Tuning a minibinder against a heme NO-binding domain protein

The target was a heme NO-binding domain-containing protein from Campylobacterales: MRGVIFTELFELIEDKFGFEMLDDIIVAAALPNDGAYAATGSYPFPELLSIVQQLHLHTQLPIETLLEVFGEYLFSRLLAHHPQFGDTDQLLDFLENVETYIHIEVKKLYPDAELPQFKIVSKDAQRFTFYYVCSKQLHHLAKGLITGASKHFHEPVEIAMTPQEDKSVLFVVTLA

The starting binder had 73 residues: MSFPSRFYNAFFARLLRRYGIVDERMARAARRAVEKELRELERRGIRLNGRRYRRLMRIFLLRFKDRNDLRLV

Predicted structure:
């Protein structure tokens, strides 16, 4: 897990719930580094899960909801640091480019990045269908990222996620 | 600018060496940034005992270092 995921999550927690909530969560998660993440570092996935679990316990919000909110926040942060990612004219073209272009560029910068795989099934003018393949089960985060993109392009969508027996998730993104 | 005790100043000097901040101007900038963050918490009424103070010194030093390095999502 890239350290930037942890530092961005901490910034979101502080912004939404305040410093004392963030500090309480860091203590309660019993992290080996006491919350000292470097953005360019690599850290175990269970540490991210521990933080999200503590945030769930302290706020009583569903983990799925917390991941979706975080995904939406991450999209806004991506645009703030890399405005060229928003240069595509349409949402579904952008989503197609995420697999073929943006993941390649991120992997060049962070060779040890643990990126999910998107296996494209179909795309037309109204619908984009793909399998989300990730051992970390982060499909609610992916939904949040797509929701953030949808708002950026002003193209409302319906997002259907269907878990598969192989633990992949079928995404159907349909323009409303 | 210096932290409120000799123990905190010595601890911070060890952190600078641990994270490879050897340039004197960068080290002074790091100290000012971390001290500002800690003072801001105190002004907000947040209680900083020794363990919390040292933990936050590490966190804020890495935040400073990230801001001065290229930061990518």
């Amino acid at each position: 897990m890239r350290g930037v995921i942890f530092t961005e999550l901490f910034e979101l927690i502080e912004d939404k719930f305040g410093f004392e909530m963030l500090d309480d969560i860091i203590v309660a998660a019993a992290l080996p580094n006491d919350g000292a993440y470097a953005a360019t570092g690599s850290y175990p996935f269970p540490e991210l899960l521990s933080i999200v679990q503590q945030l769930h316990l302290h706020t009583q919000l569903p983990i799925e909801t917390l991941l979706e909110v975080f995904g939406e926040y991450l999209f806004s942060r991506l645009l703030a640091h890399h405005p060229q990612f928003g240069d595509t004219d349409q949402l579904l073209d952008f989503l197609e480019n995420v697999e073929t272009y943006i993941h390649i560029e991120v992997k060049k910068l962070y060779p040890d990045a643990e990126l999910p795989q998107f296996k494209i099934v179909s795309k037309d003018a109204q619908r984009f269908t793909f399998y989300y393949v990730c051992s970390k089960q982060l499909h609610h985060l992916a939904k949040g990222l797509i929701t953030g993109a949808s708002k950026h392009f002003h193209e409302p969508v319906e997002i259907a996620m269907t878990p598969q027996e192989d633990k992949s998730v079928l995404f159907v993104v349909t323009l409303a | 600018m210096s932290f409120p005790s000799r123990f905190y100043n010595a601890f911070f000097a060890r952190l600078l060496r641990r994270y490879g901040i050897v340039d004197e101007r960068m080290a002074r900038a790091a100290r000012r940034a971390v001290e500002k963050e800690l003072r801001e918490l105190e002004r907000r009424g947040i209680r900083l005992n020794g363990r919390r103070y040292r933990r936050l010194m590490r966190i804020f030093l890495l935040r400073f270092k990230d801001r001065n390095d290229l930061r990518l999502v």

On the target's helices, the site offered hydrophobic F10, F19, L22, I26 and V27 among acidic E11, E14, E20, D23 and D24, with a loop from D34 to A39 alongside. Every structure and outcome here was computed, and none was tested experimentally. Each mutant was built on, and compared with, the best design so far, which we'll call the incumbent.

We began with R to F at position 52, in the binder's third helix. The starting design had no reliable placement on the target, so the old residue had no known partner. The predicted verdict was reduced binding. The mutant had no reliable placement either, leaving no contacts to explain it.

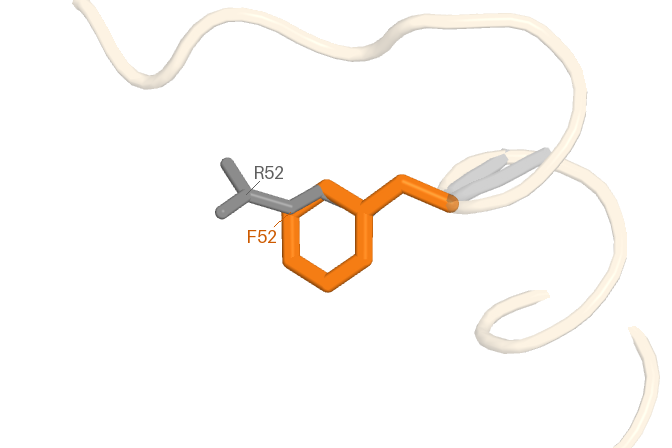
R to F at position 52, with the old side chain gray, the new one orange and no target residue (blue) near enough to draw. Here and below, any dashes link polar atoms that lie close in one sampled model; some don't hold up in repeat predictions, and the text doesn't count them.

Next came R to Y at position 71, in the binder's tail, also without a known partner. When introduced, this swap impaired predicted binding. The docking stayed uncertain, and so did the cause.

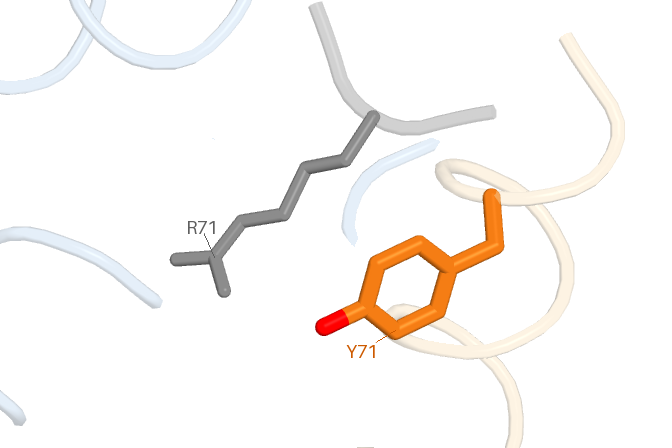
R to Y at position 71, with no target residue near enough to draw.

Then take L to V at position 41, in the second helix, still with no contacts to go on. Introduce it, and what we got was a decline in predicted binding. Valine is shorter and less comfortable in helices, but without a settled pose that explanation was only a guess.

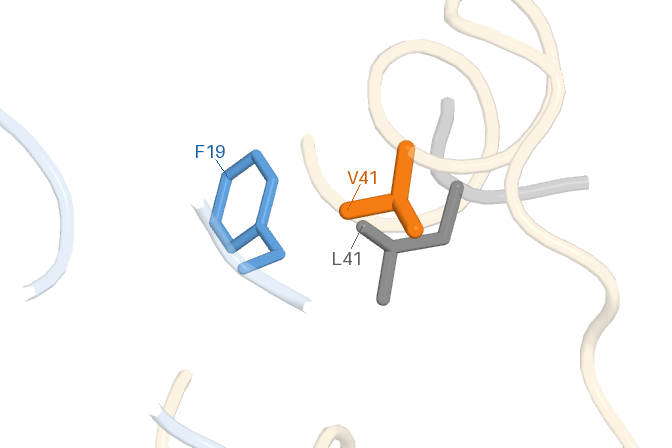
L to V at position 41, beside the target's F19.

Another mutant combined L to M at position 41, R to Y at position 44 and R to K at position 63, none with established contacts. Together, they were predicted to be detrimental. No clear interface emerged, and no single swap could be blamed.

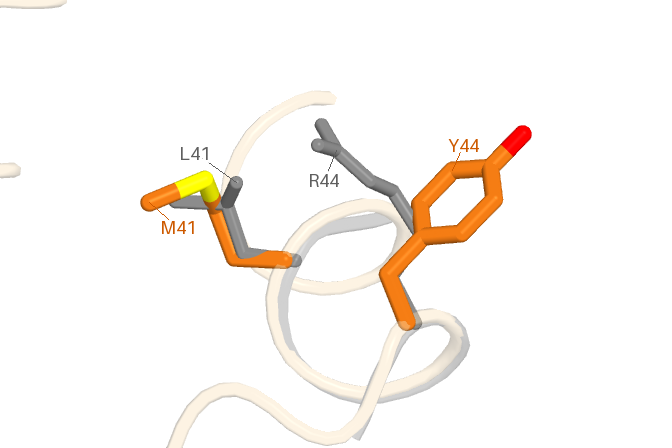
L to M at position 41 and R to Y at position 44, with no target residue in range.

F to Y at position 60 added a hydroxyl to a third-helix ring with no known partner. Basically, it pushed predicted binding upward, and this mutant became the incumbent. A credible pose appeared, with Y60 grazing the target's F19. Perhaps the hydroxyl suited a hydrophobic patch bordered by acids, though so light a contact hardly explained the gain.

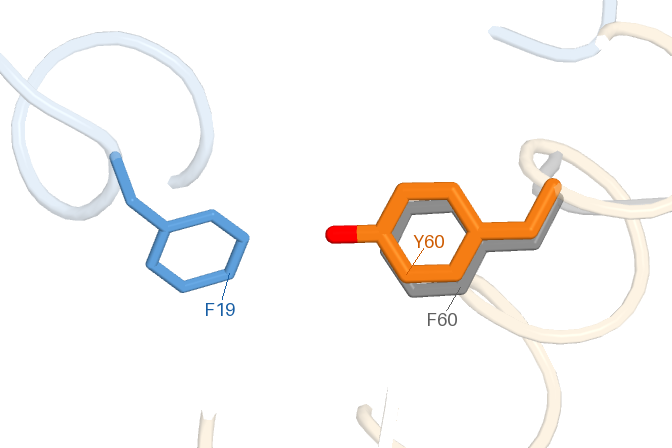
F to Y at position 60, beside the target's F19.

Next were L to R at position 62, R to K at position 63 and R to E at position 67. The old residues had, respectively, rested on the target's A36, formed a salt bridge to its E14 and brushed its E11. With these swaps in place, predicted binding fell sharply. The pose dissolved, plausibly because one charge replaced a hydrophobic contact and another was reversed beside an acid.

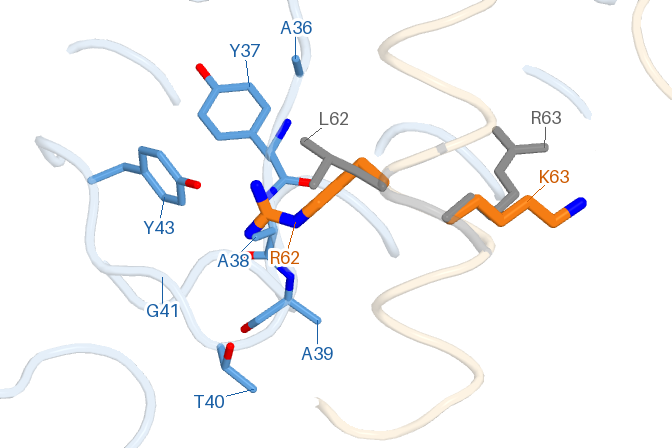
L to R at position 62 and R to K at position 63, near the target's A36, Y37, A38 and A39.

R to I at position 67 changed just the residue that brushed the target's E11. The verdict was weaker predicted binding. I67 made no lasting contact, suggesting that even a loosely engaged positive charge had been useful there.

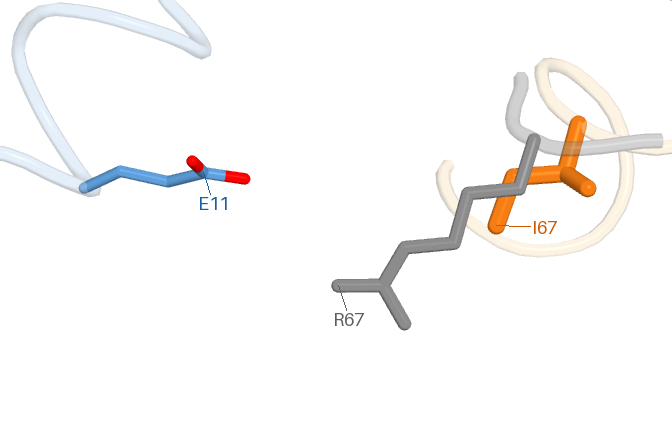
R to I at position 67, beside the target's E11.

Then came I to Y at position 46, R to Y at position 58 and I to L at position 59. On the target, I46 had leaned on F19, R58 on A36, and I59 on G35 and A36. Introduced together, the swaps severely impaired predicted binding. The binder lost its defined placement. The new rings may have been too bulky, but the effects could not be separated.

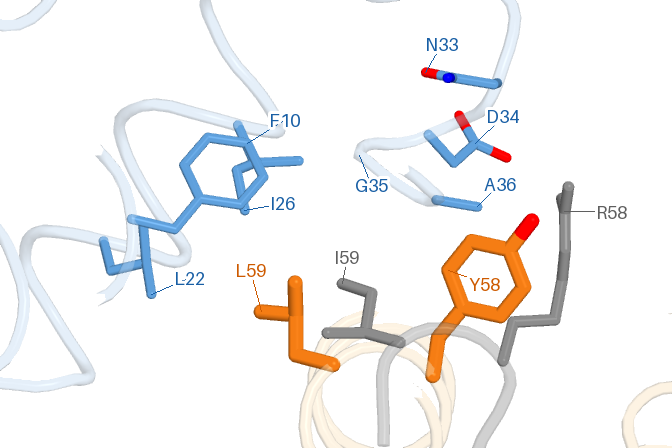
R to Y at position 58 and I to L at position 59, near the target's I26, D34, G35 and A36.

L to A at position 41 trimmed a side chain that now lay against the target's F19. What we got was a steep decline in predicted binding. No dependable pose remained. Alanine presumably could not reach the ring, in keeping with the earlier loss with valine.

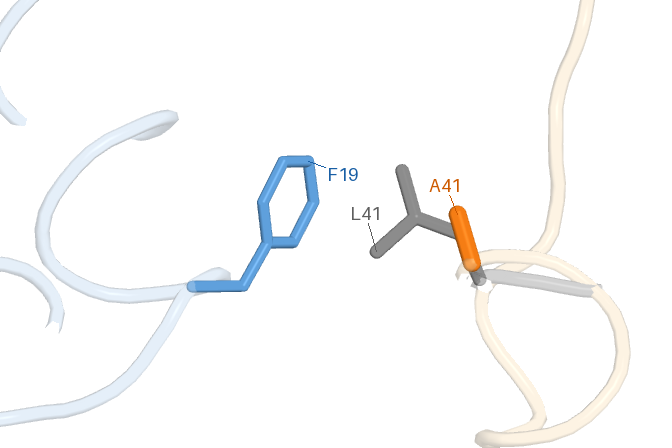
L to A at position 41, beside the target's F19.

R to M at position 58 removed the charge from a residue resting on the target's A36. Applied to this incumbent, it was predicted to be strongly detrimental. The docking became uncertain again. Methionine can pack against alanine, so the old contact did not readily explain this.

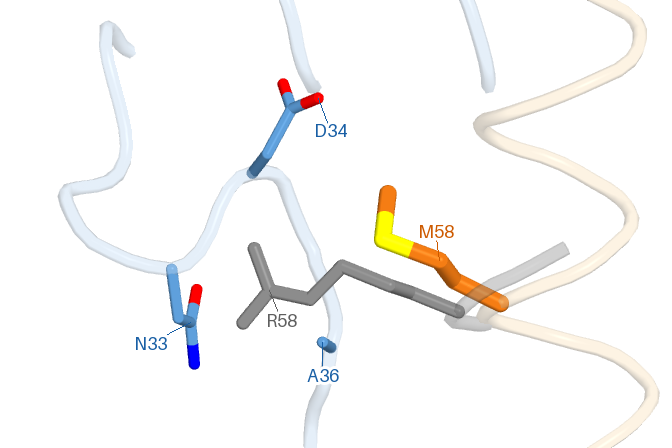
R to M at position 58, near the target's N33, D34 and A36.

The next mutant carried I to Y at position 59, Y to F at position 60 and R to K at position 67. On the target, I59 had pressed on G35 and A36, while Y60 and R67 had grazed F19 and E11. Basically, the set pushed predicted binding far downward, and the pose was lost. Undoing the helpful tyrosine probably contributed, as might crowding at position 59.

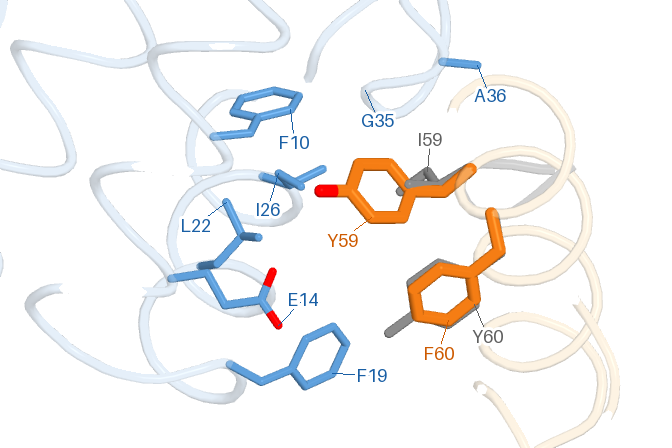
I to Y at position 59 and Y to F at position 60, near the target's E14, F19, G35 and A36.

Now consider E to Q at position 42, L to A at position 56 and R to M at position 58. E42 had no persistent partner, L56 lay on the target's F19, and R58 on its A36. With all three in place, predicted binding rose sharply, giving a new incumbent.

The pose shifted. Q42 stayed clear of the target, A56 still met F19, and M58 covered both G35 and A36. The binder's I46 moved from F19 to E20, its L48 reached F19, and its R51 gained a salt bridge to D23, while its R55 and I59 stopped packing against D34 and G35, respectively. Perhaps the small alanine let the helix reseat in a way that suited methionine. No swap could claim the credit, but one that had hurt alone was now part of a much better design.

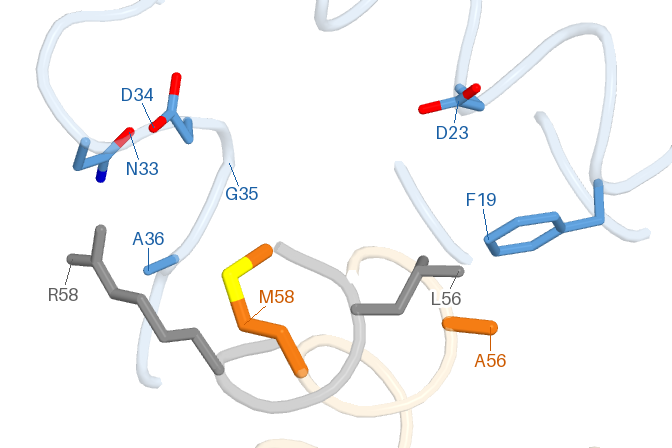
L to A at position 56 and R to M at position 58, near the target's F19, D23, G35 and A36.

We moved to R to Q at position 47, R to L at position 51 and R to K at position 55. R47 had skimmed the target's E20, and R51 had paired with its D23 and D24 and leaned on V27. R55 had bridged to D23, packed against F19, D23 and I26, and hydrogen-bonded to the D34 backbone. The predicted verdict was greatly reduced binding, with no trustworthy pose. Removing two positive charges beside acids was a likely cause, and lysine may not have reproduced arginine's hydrogen bonding.

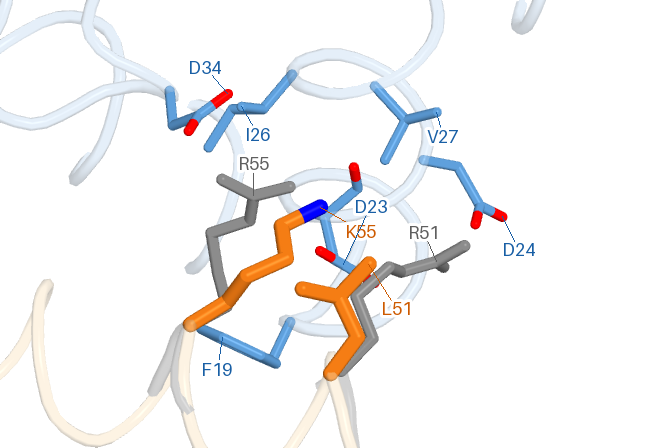
R to L at position 51 and R to K at position 55, near the target's D23, D24, V27 and D34.

Then came E to Q at position 37, I to V at position 46 and K to A at position 65. Of the old residues, only I46, in a loop, had steadily touched the target, at E20. When introduced, the trio improved predicted binding and was carried forward. V46 kept that contact, and Q37 and A65 made none. The binder's R52 and Y60 now packed against the target's F19, while L48 left it and R51 let go of D24 and V27. Repacking around F19 may have helped, though the responsible swap was unclear.

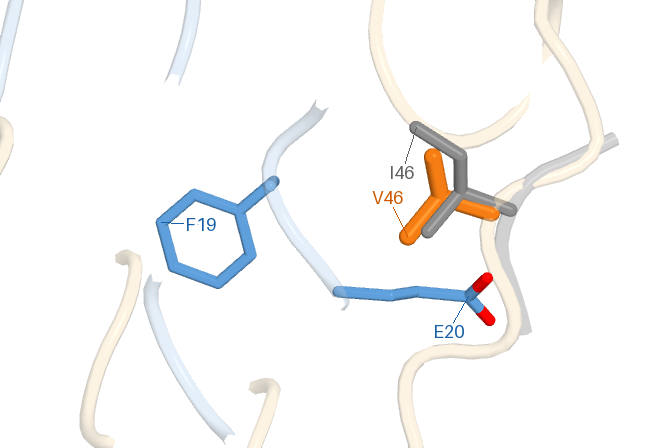
I to V at position 46, near the target's F19 and E20.

Y to Q at position 53 changed a third-helix residue with no regular target contact. What we got was essentially no shift in predicted binding, so the incumbent stayed. Q53 made no lasting contact either, which probably explained the tolerance.

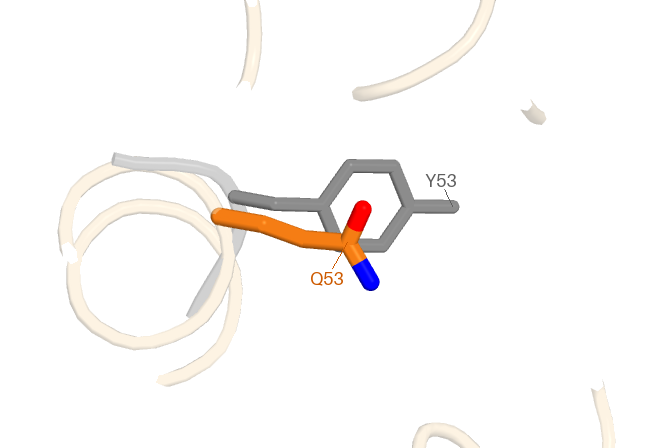
Y to Q at position 53, with no target residue near enough to draw.

The best design therefore carried Q37, Q42, V46, A56, M58, Y60 and A65. It had a confidently modelled interface and far better predicted binding than the start: MSFPSRFYNAFFARLLRRYGIVDERMARAARRAVEKQLRELQRRGVRLNGRRYRRAMMIYLLRFADRNDLRLV

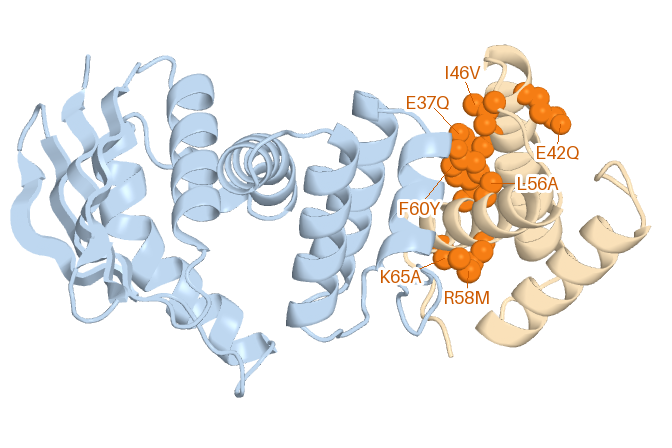
The final complex, with the target pale blue, the binder pale orange and the changed side chains as orange spheres.

So what did this target want? The predictions favored a hydrophobic cradle for its F19, built from the binder's L41, A56, I59 and Y60, with Y60 also hydrogen-bonding to the target's E14. They favored nonpolar side chains against the target's loop, with M58 on G35 and A36, and L62 on A36 and A38. And they favored arginines facing the target's acids: R52 at E20, D23 and D24, R55 at D23 and the D34 backbone, R63 at E11 and E14, and R67 at E11.

The predictions argued against shortening the binder's L41, stripping charge from those arginines and, less certainly, putting large rings at positions 58 and 59. They also warned against judging a swap out of context, since M58 was favored only in the company of Q42 and A56.